Reading nanobody mutations against an acyl carrier protein

The target, an acyl carrier protein from Actinomycetota, poses a problem of mixed chemistry. Its site spans helices and loops where acidic side chains lie among hydrophobic ones, so a binder must cover greasy surface without stranding charges away from water. All structures here are computer models, and the effects on binding are predicted from them rather than measured.

Target sequence: MSDINLTDSTTVLATLTEVIEEIAGPRSVAITREAAFDADLGLDSLTMVEIIVVAEERFDIKIPDSAFAEMTTVGEAVDFITESVKAAKASA

Starting nanobody: QVQLQESGGGLVQAGGSLRLSCAVSGSISGIVYIGWYRQAPGKQREFVASILSSGSTNYRDSVKGRFTISRDNAKNTVYLQMNSLKPEDTAVYYCNALKYVPDAPGGWDDYWGQGTQVTVSS

A model of the two together, with the target as the first chain:
């Protein structure tokens, strides 16, 4: 798939879902916007660091530590990534 | 190059309300995130609420349902409406902005305001 629109939040969710499953394996609950990384998906802080590193590479963005510290749900990460990709394209 | 100016703090009785303002000026293109943090004496600074350029919001659990973050794009101002205030909300409240800057080390510039004192008496 050579023409992925990474400024579309639905596409960002799908891509982030792939990253989560690549790093942590399949989850027992659906990876939805409302899913909490720790409480619902069972992802610990070390696994979250790995997911962030891969996501930064996949989306070609940087995610600051302060934003990472506040992310509790998948939807929060999707929204931040989407806006960051938009900002990156605007500066290119 | 980005300036943040907080206002609206003060002394209020428990159960009362305050609205904080964060006026944003300067080179504001590329700001993705504006957040409110607070710091009580002898404690570490902690996250309170944030709003993204998309309008998406996030809250610390202890303030959910009591605090609301919003933005007025015409005025380049972010608000924190604080209701049902408790003595434990007493702190200096700081506004923070993250600006995406691909050429910077780390890719982001981080800006802070000077803080505004909120004091909640029992």

Numbering runs sequentially along each chain, not by an antibody scheme. Mutations are always in the binder, and each design is built on, and compared with, the best design so far.

Were the binder to carry Y100M, how would it fare?

Result: Likely worse than the starting design. In CDR3, Y100 rests on target A87 and A88, whereas the methionine design has no reliable pose. In this setting, a flexible chain may not make up for the lost ring.

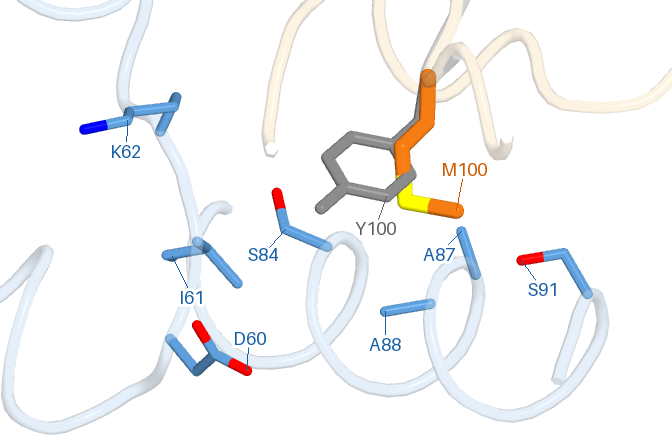
Y100M near target A87 and A88, with the old side chain gray, the new one orange and target residues blue, as in all close-ups. These views use one predicted model apiece and draw its polar contacts as dashes; only those that persist from model to model count as bonds in the text.

Are S56R, L98H and A104G together likely to hurt the interaction?

Result: Yes, they likely hurt it. Binder S56 in CDR2 hydrogen-bonds to target D79, while in CDR3, L98 lies against target P64 and A104 makes no lasting contact. Arginine might seem suited to an aspartate, but the new pose is uncertain and no single mutation can be blamed.

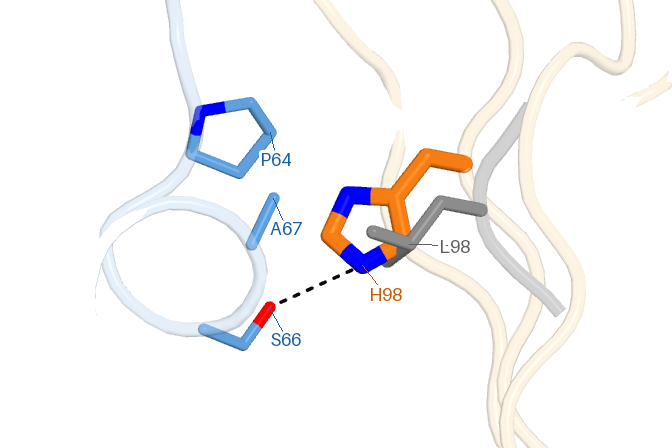
L98H beside target P64, S66 and A67.

What happens to binding with G30R and Y33F?

Result: It is predicted to improve, and both CDR1 mutations are kept. Where G30 has no steady contact, arginine reaches target A87 and S91 and hydrogen-bonds to the backbone of A90. Binder F33 covers target E70 and F80 as tyrosine does, so the arginine's added reach is the likelier explanation, though it is not tested alone.

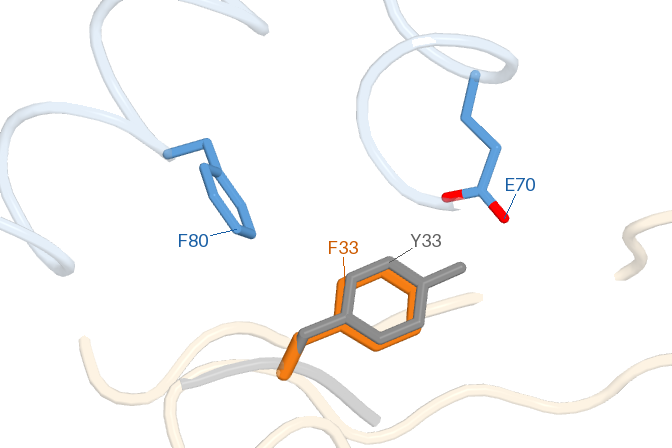
Y33F beside target E70 and F80.

What is the binding outcome of R30Q?

Result: A predicted reduction. Glutamine only grazes target A87, A90 and S91, losing the backbone hydrogen bond. Arginine's length and positive charge probably suit the carbonyls just past this helix.

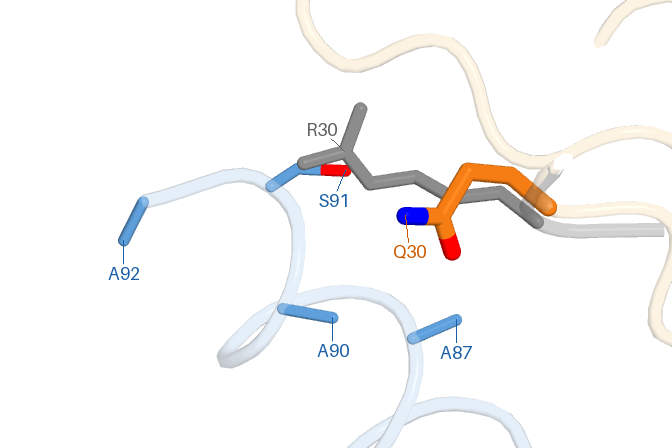
R30Q near target A87, A90 and S91.

Would V32L disrupt binding?

Result: Yes, severely, the prediction says. V32 in CDR1 sits against target F80 and E83, and with leucine no dependable pose emerges. The space may be too tight for a longer side chain.

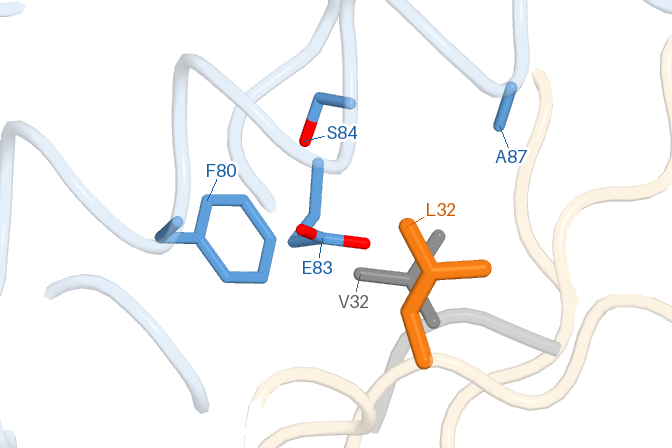
V32L beside target F80 and E83.

How would a binder with L52Y, S53I and Y100R fare?

Result: Likely far worse. Binder L52 in CDR2 covers target D79 and F80, S53 hydrogen-bonds to target E83, and Y100 lies on the target's alanines. The mutations add bulk, remove a hydroxyl and put charge by a nonpolar patch. Any could matter, and the model cannot place this design confidently.

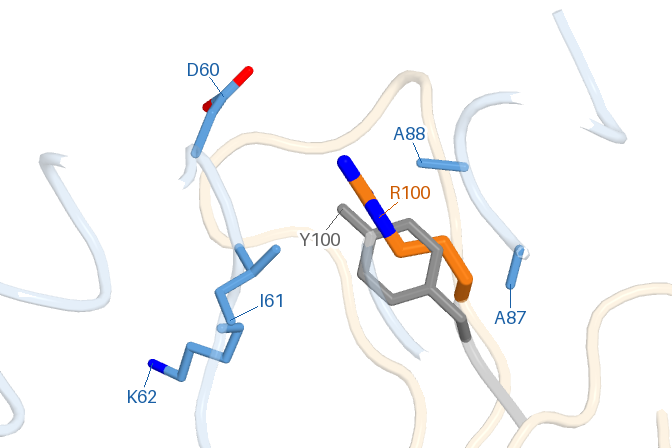
Y100R near target I61, A87 and A88.

Are S54D, N58F and G107R likely to harm the interaction?

Result: Yes, probably a great deal. Binder S54 touches target E83, N58 now only skims target E70 and E76, and G107 brushes target K62. The new pose is unreliable, but like charges may repel, with aspartate near E83 and arginine near K62.

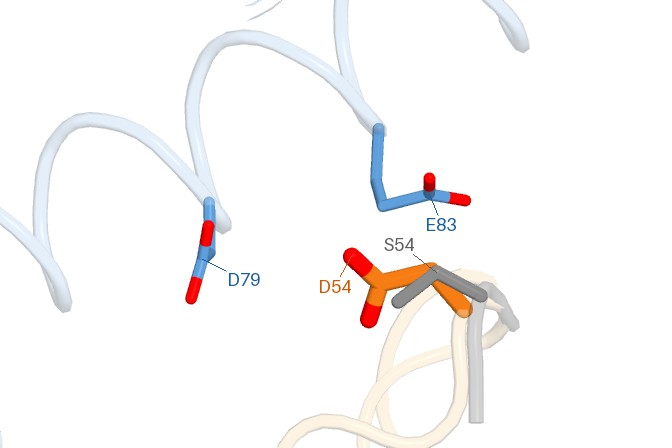
S54D beside target D79 and E83.

What happens if we go with R30S, S56G and G106R?

Result: Predicted binding gets much weaker, with no settled pose. Serine is probably too short to replace R30's bond to the target A90 backbone. Binder S56 and G106 only skim target D79 and K62, respectively, but mutating them could also alter the loops' shapes.

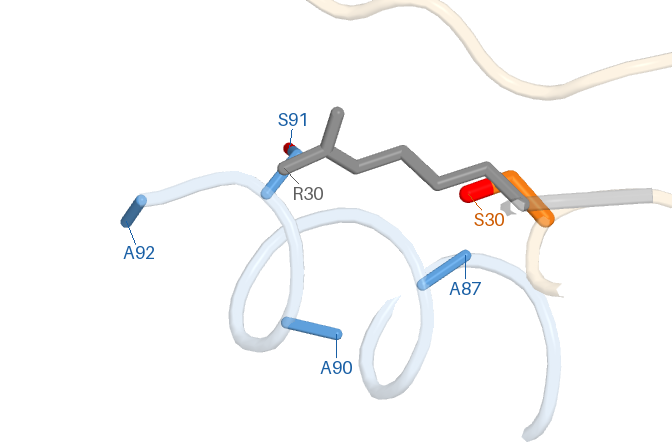
R30S near target A87, A90 and S91.

What is the outcome of N58K?

Result: A large predicted improvement, and it is carried forward. Asparagine at this CDR2 position hardly reaches target E70 and E76. Lysine lies along both, forms a salt bridge with E76, and hydrogen-bonds to target T72 and the E70 backbone. A long, positive side chain appears well matched to this acidic corner.

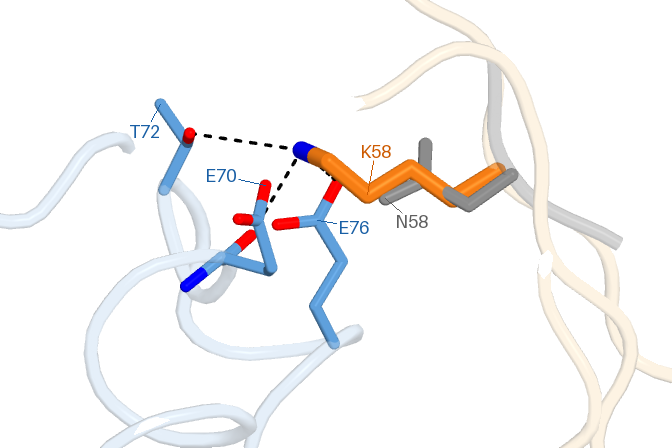
N58K among target E70, T72 and E76.

Would F33V with L98I disrupt binding?

Result: Yes, the predicted loss is large. Binder V33 packs against target F80, which F33 by now only grazes. Binder I98 keeps leucine's faint contact with target P64 and S66 but not A67 or F80. These small shifts do not explain so large a drop.

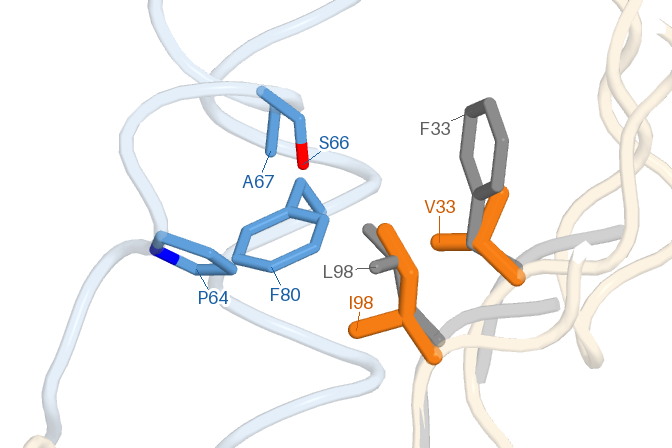
L98I and F33V near target P64, S66, A67 and F80.

Were the binder to carry L98V and G107Y, how would it do?

Result: Likely much worse. Binder L98 and G107 touch the target only lightly, around P64 and K62, yet replacing them leaves no trustworthy pose. They may help shape CDR3, though their effects cannot be separated.

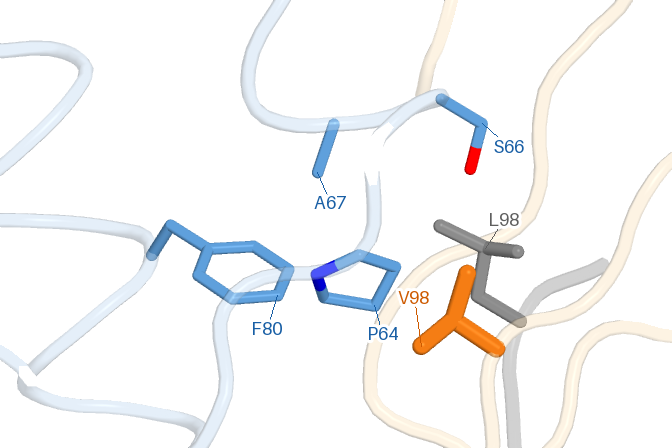
L98V near target P64, S66, A67 and F80.

Are S56G and W108L likely to hurt the interaction?

Result: Yes, the model expects serious harm and finds no secure pose. Binder W108 in CDR3 spans target K62, P64, F80 and S84 and hydrogen-bonds to the K62 backbone. Leucine has neither that breadth nor a ring NH, and glycine lacks the hydroxyl that S56 offers target D79.

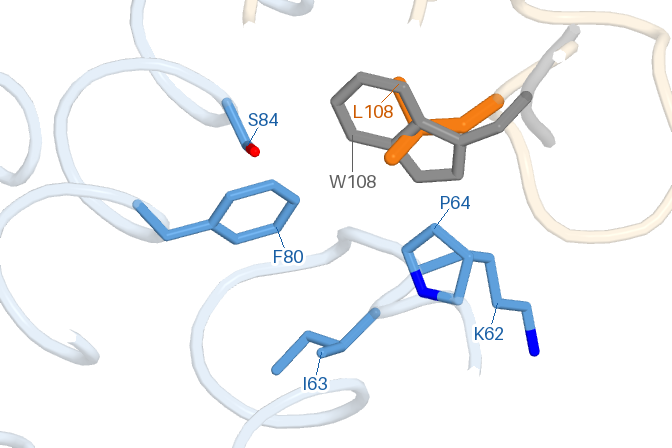
W108L among target K62, P64, F80 and S84.

What happens with S54I, S56T and L98N?

Result: Binding is predicted to weaken sharply. Binder I54 still touches target E83 but loses the backbone hydrogen bond S54 makes there, while T56 preserves the bond to target D79. Binder N98 grazes only target S66, giving up leucine's light nonpolar contacts. The changes at 54 and 98 are thus the likelier causes.

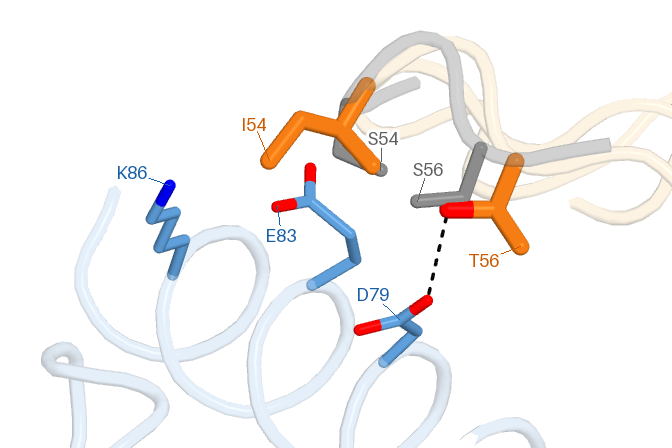
S54I and S56T beside target D79 and E83.

What is the binding outcome of V32I, K58I and Y100F?

Result: A large predicted reduction, with the pose left in doubt. Isoleucine cannot make K58's salt bridge to target E76, a plausible cause. Extra bulk at binder 32, by target F80, and the hydroxyl lost at 100, near target A87 and A88, may also contribute.

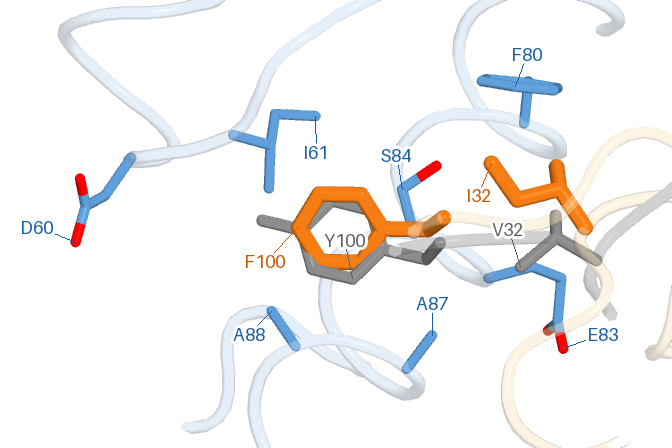
Y100F and V32I, laid onto the earlier design's pose, near target F80, E83, A87 and A88.

Would V32T, Y100V and W108F disrupt binding?

Result: Yes, badly in the model, which gives no firm placement. Threonine brings polarity next to target F80, valine offers less reach toward target A87 and A88, and phenylalanine lacks tryptophan's donor for the target K62 backbone. Their individual shares are unknown.

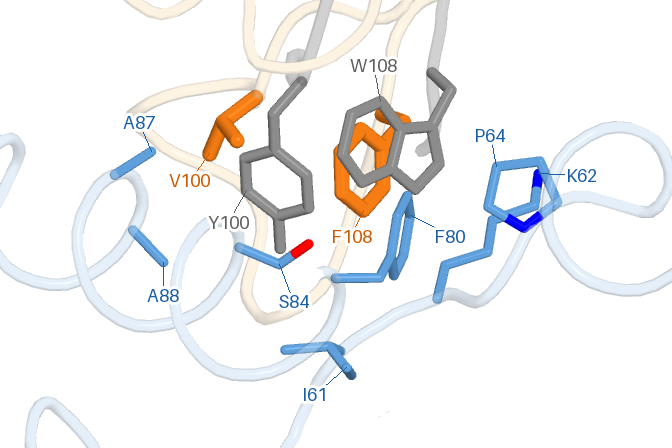
W108F and Y100V near target K62, P64, F80, A87 and A88.

How would the binder fare with S53Y?

Result: Likely far worse. Serine hydrogen-bonds to target E83, whereas tyrosine scarcely touches it. Both have a hydroxyl, but the ring probably holds it too far out.

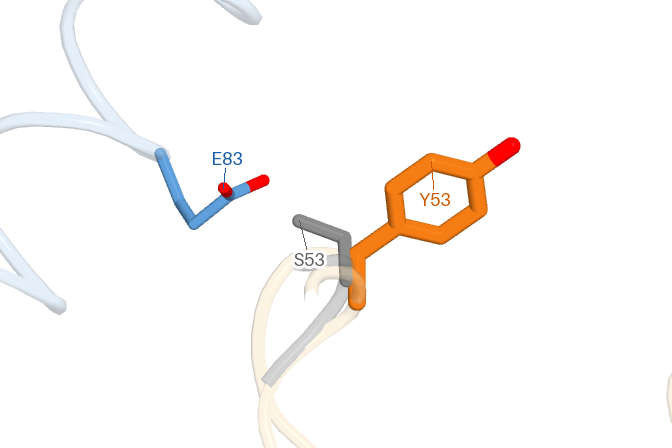
S53Y beside target E83.

Are Y100M, D103G and G107D likely to hurt the interaction?

Result: No, they should actually help, and all are kept. Binder M100 retains tyrosine's contacts with target A87 and A88 and adds I61 and S84. Binder G103 brushes target D60, where aspartate has no steady contact, and D107 settles against target K62, which glycine only skims. Binder P105 gains contact with target D60, I61 and K62.

Removing an acid near D60 and adding one near K62 may help CDR3 sit closer. Since Y100M alone is predicted to weaken the starting design, its value seems to depend on the surrounding sequence.

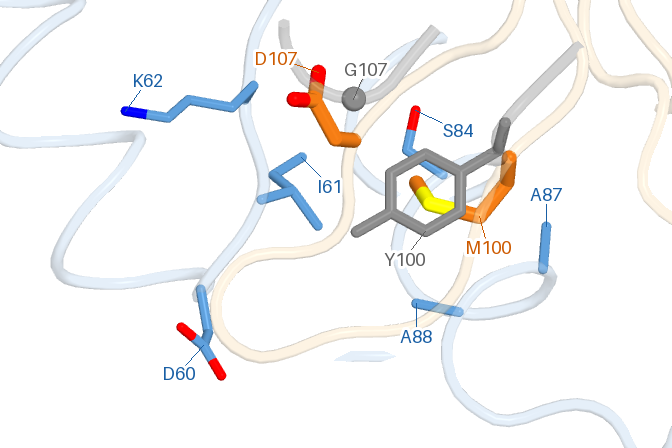
Y100M and G107D near target I61, K62, S84, A87 and A88.

What happens to binding with P105V and D107S?

Result: The model has it falling steeply. Of proline's partners, V105 keeps only target K62, and S107 loses steady contact. Binder M100 leaves target I61, and G106 loses its backbone hydrogen bonds to target D60 and K62, although S56 gains packing on target D79. Proline's rigidity, aspartate's charge or both probably hold the loop in place.

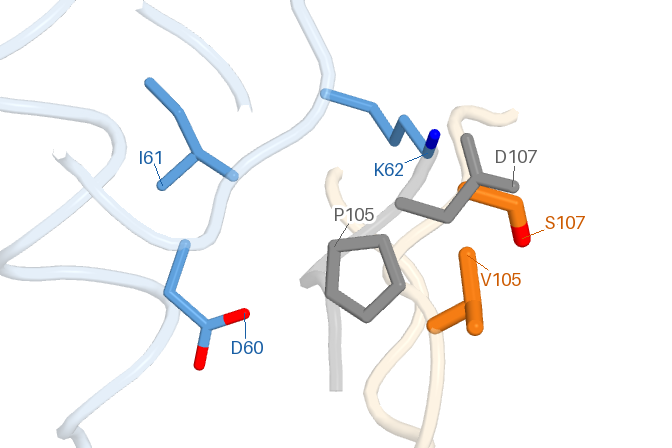
P105V and D107S beside target D60, I61 and K62.

What is the outcome of S56N, P102L and D107E?

Result: A predicted reduction. Binder N56 touches target D79 without serine's hydrogen bond, and the longer E107 only skims target K62. Binder L102 trades proline's faint touch on target A88 for packing on S91, and L52 gains target E83. However, binder R30 loses its backbone bonds to target A87 and A90, and F33 leaves target F80, suggesting a wider shift.

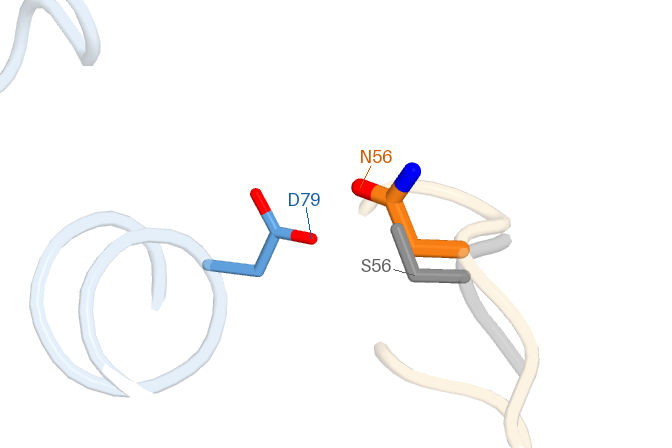
S56N beside target D79.

The best design overall carries G30R, Y33F, N58K, Y100M, D103G and G107D. It has a confidently modelled interface and is predicted to bind far better than the starting nanobody.

Final sequence: QVQLQESGGGLVQAGGSLRLSCAVSGSISRIVFIGWYRQAPGKQREFVASILSSGSTKYRDSVKGRFTISRDNAKNTVYLQMNSLKPEDTAVYYCNALKMVPGAPGDWDDYWGQGTQVTVSS

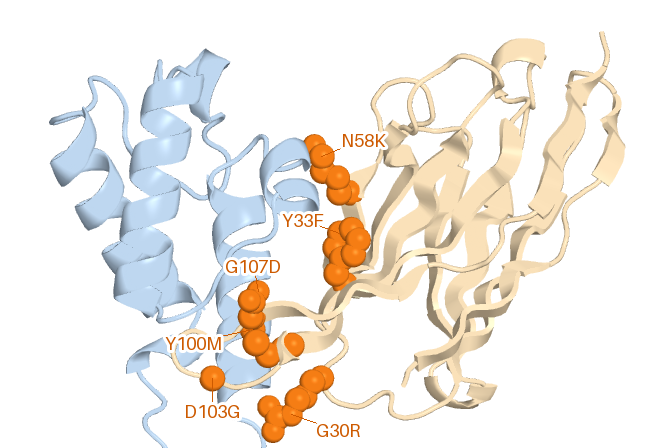
The whole final complex, with the target pale blue, the binder pale orange and side chains that differ from the start as orange spheres.

For this target, the predictions favor long, positive side chains at the binder's edges: K58 for target E76 and T72, and R30 for the backbone at target A87 and A90. They favor small serines at binder 53, 54 and 56, facing target E83 and D79, and a nonpolar center of V32, F33, L52 and W108 around target F80. In CDR3, they favor M100 over target I61, A87 and A88 in combination with G103 and D107, while P105 and G106 lie along target D60 to K62.

The clearest things to avoid are leucine at binder 32, tyrosine at 53 and glutamine at 30. Replacing binder L98 or W108, or bringing like charges together, also looks unfavorable, though that evidence comes only from combined mutations.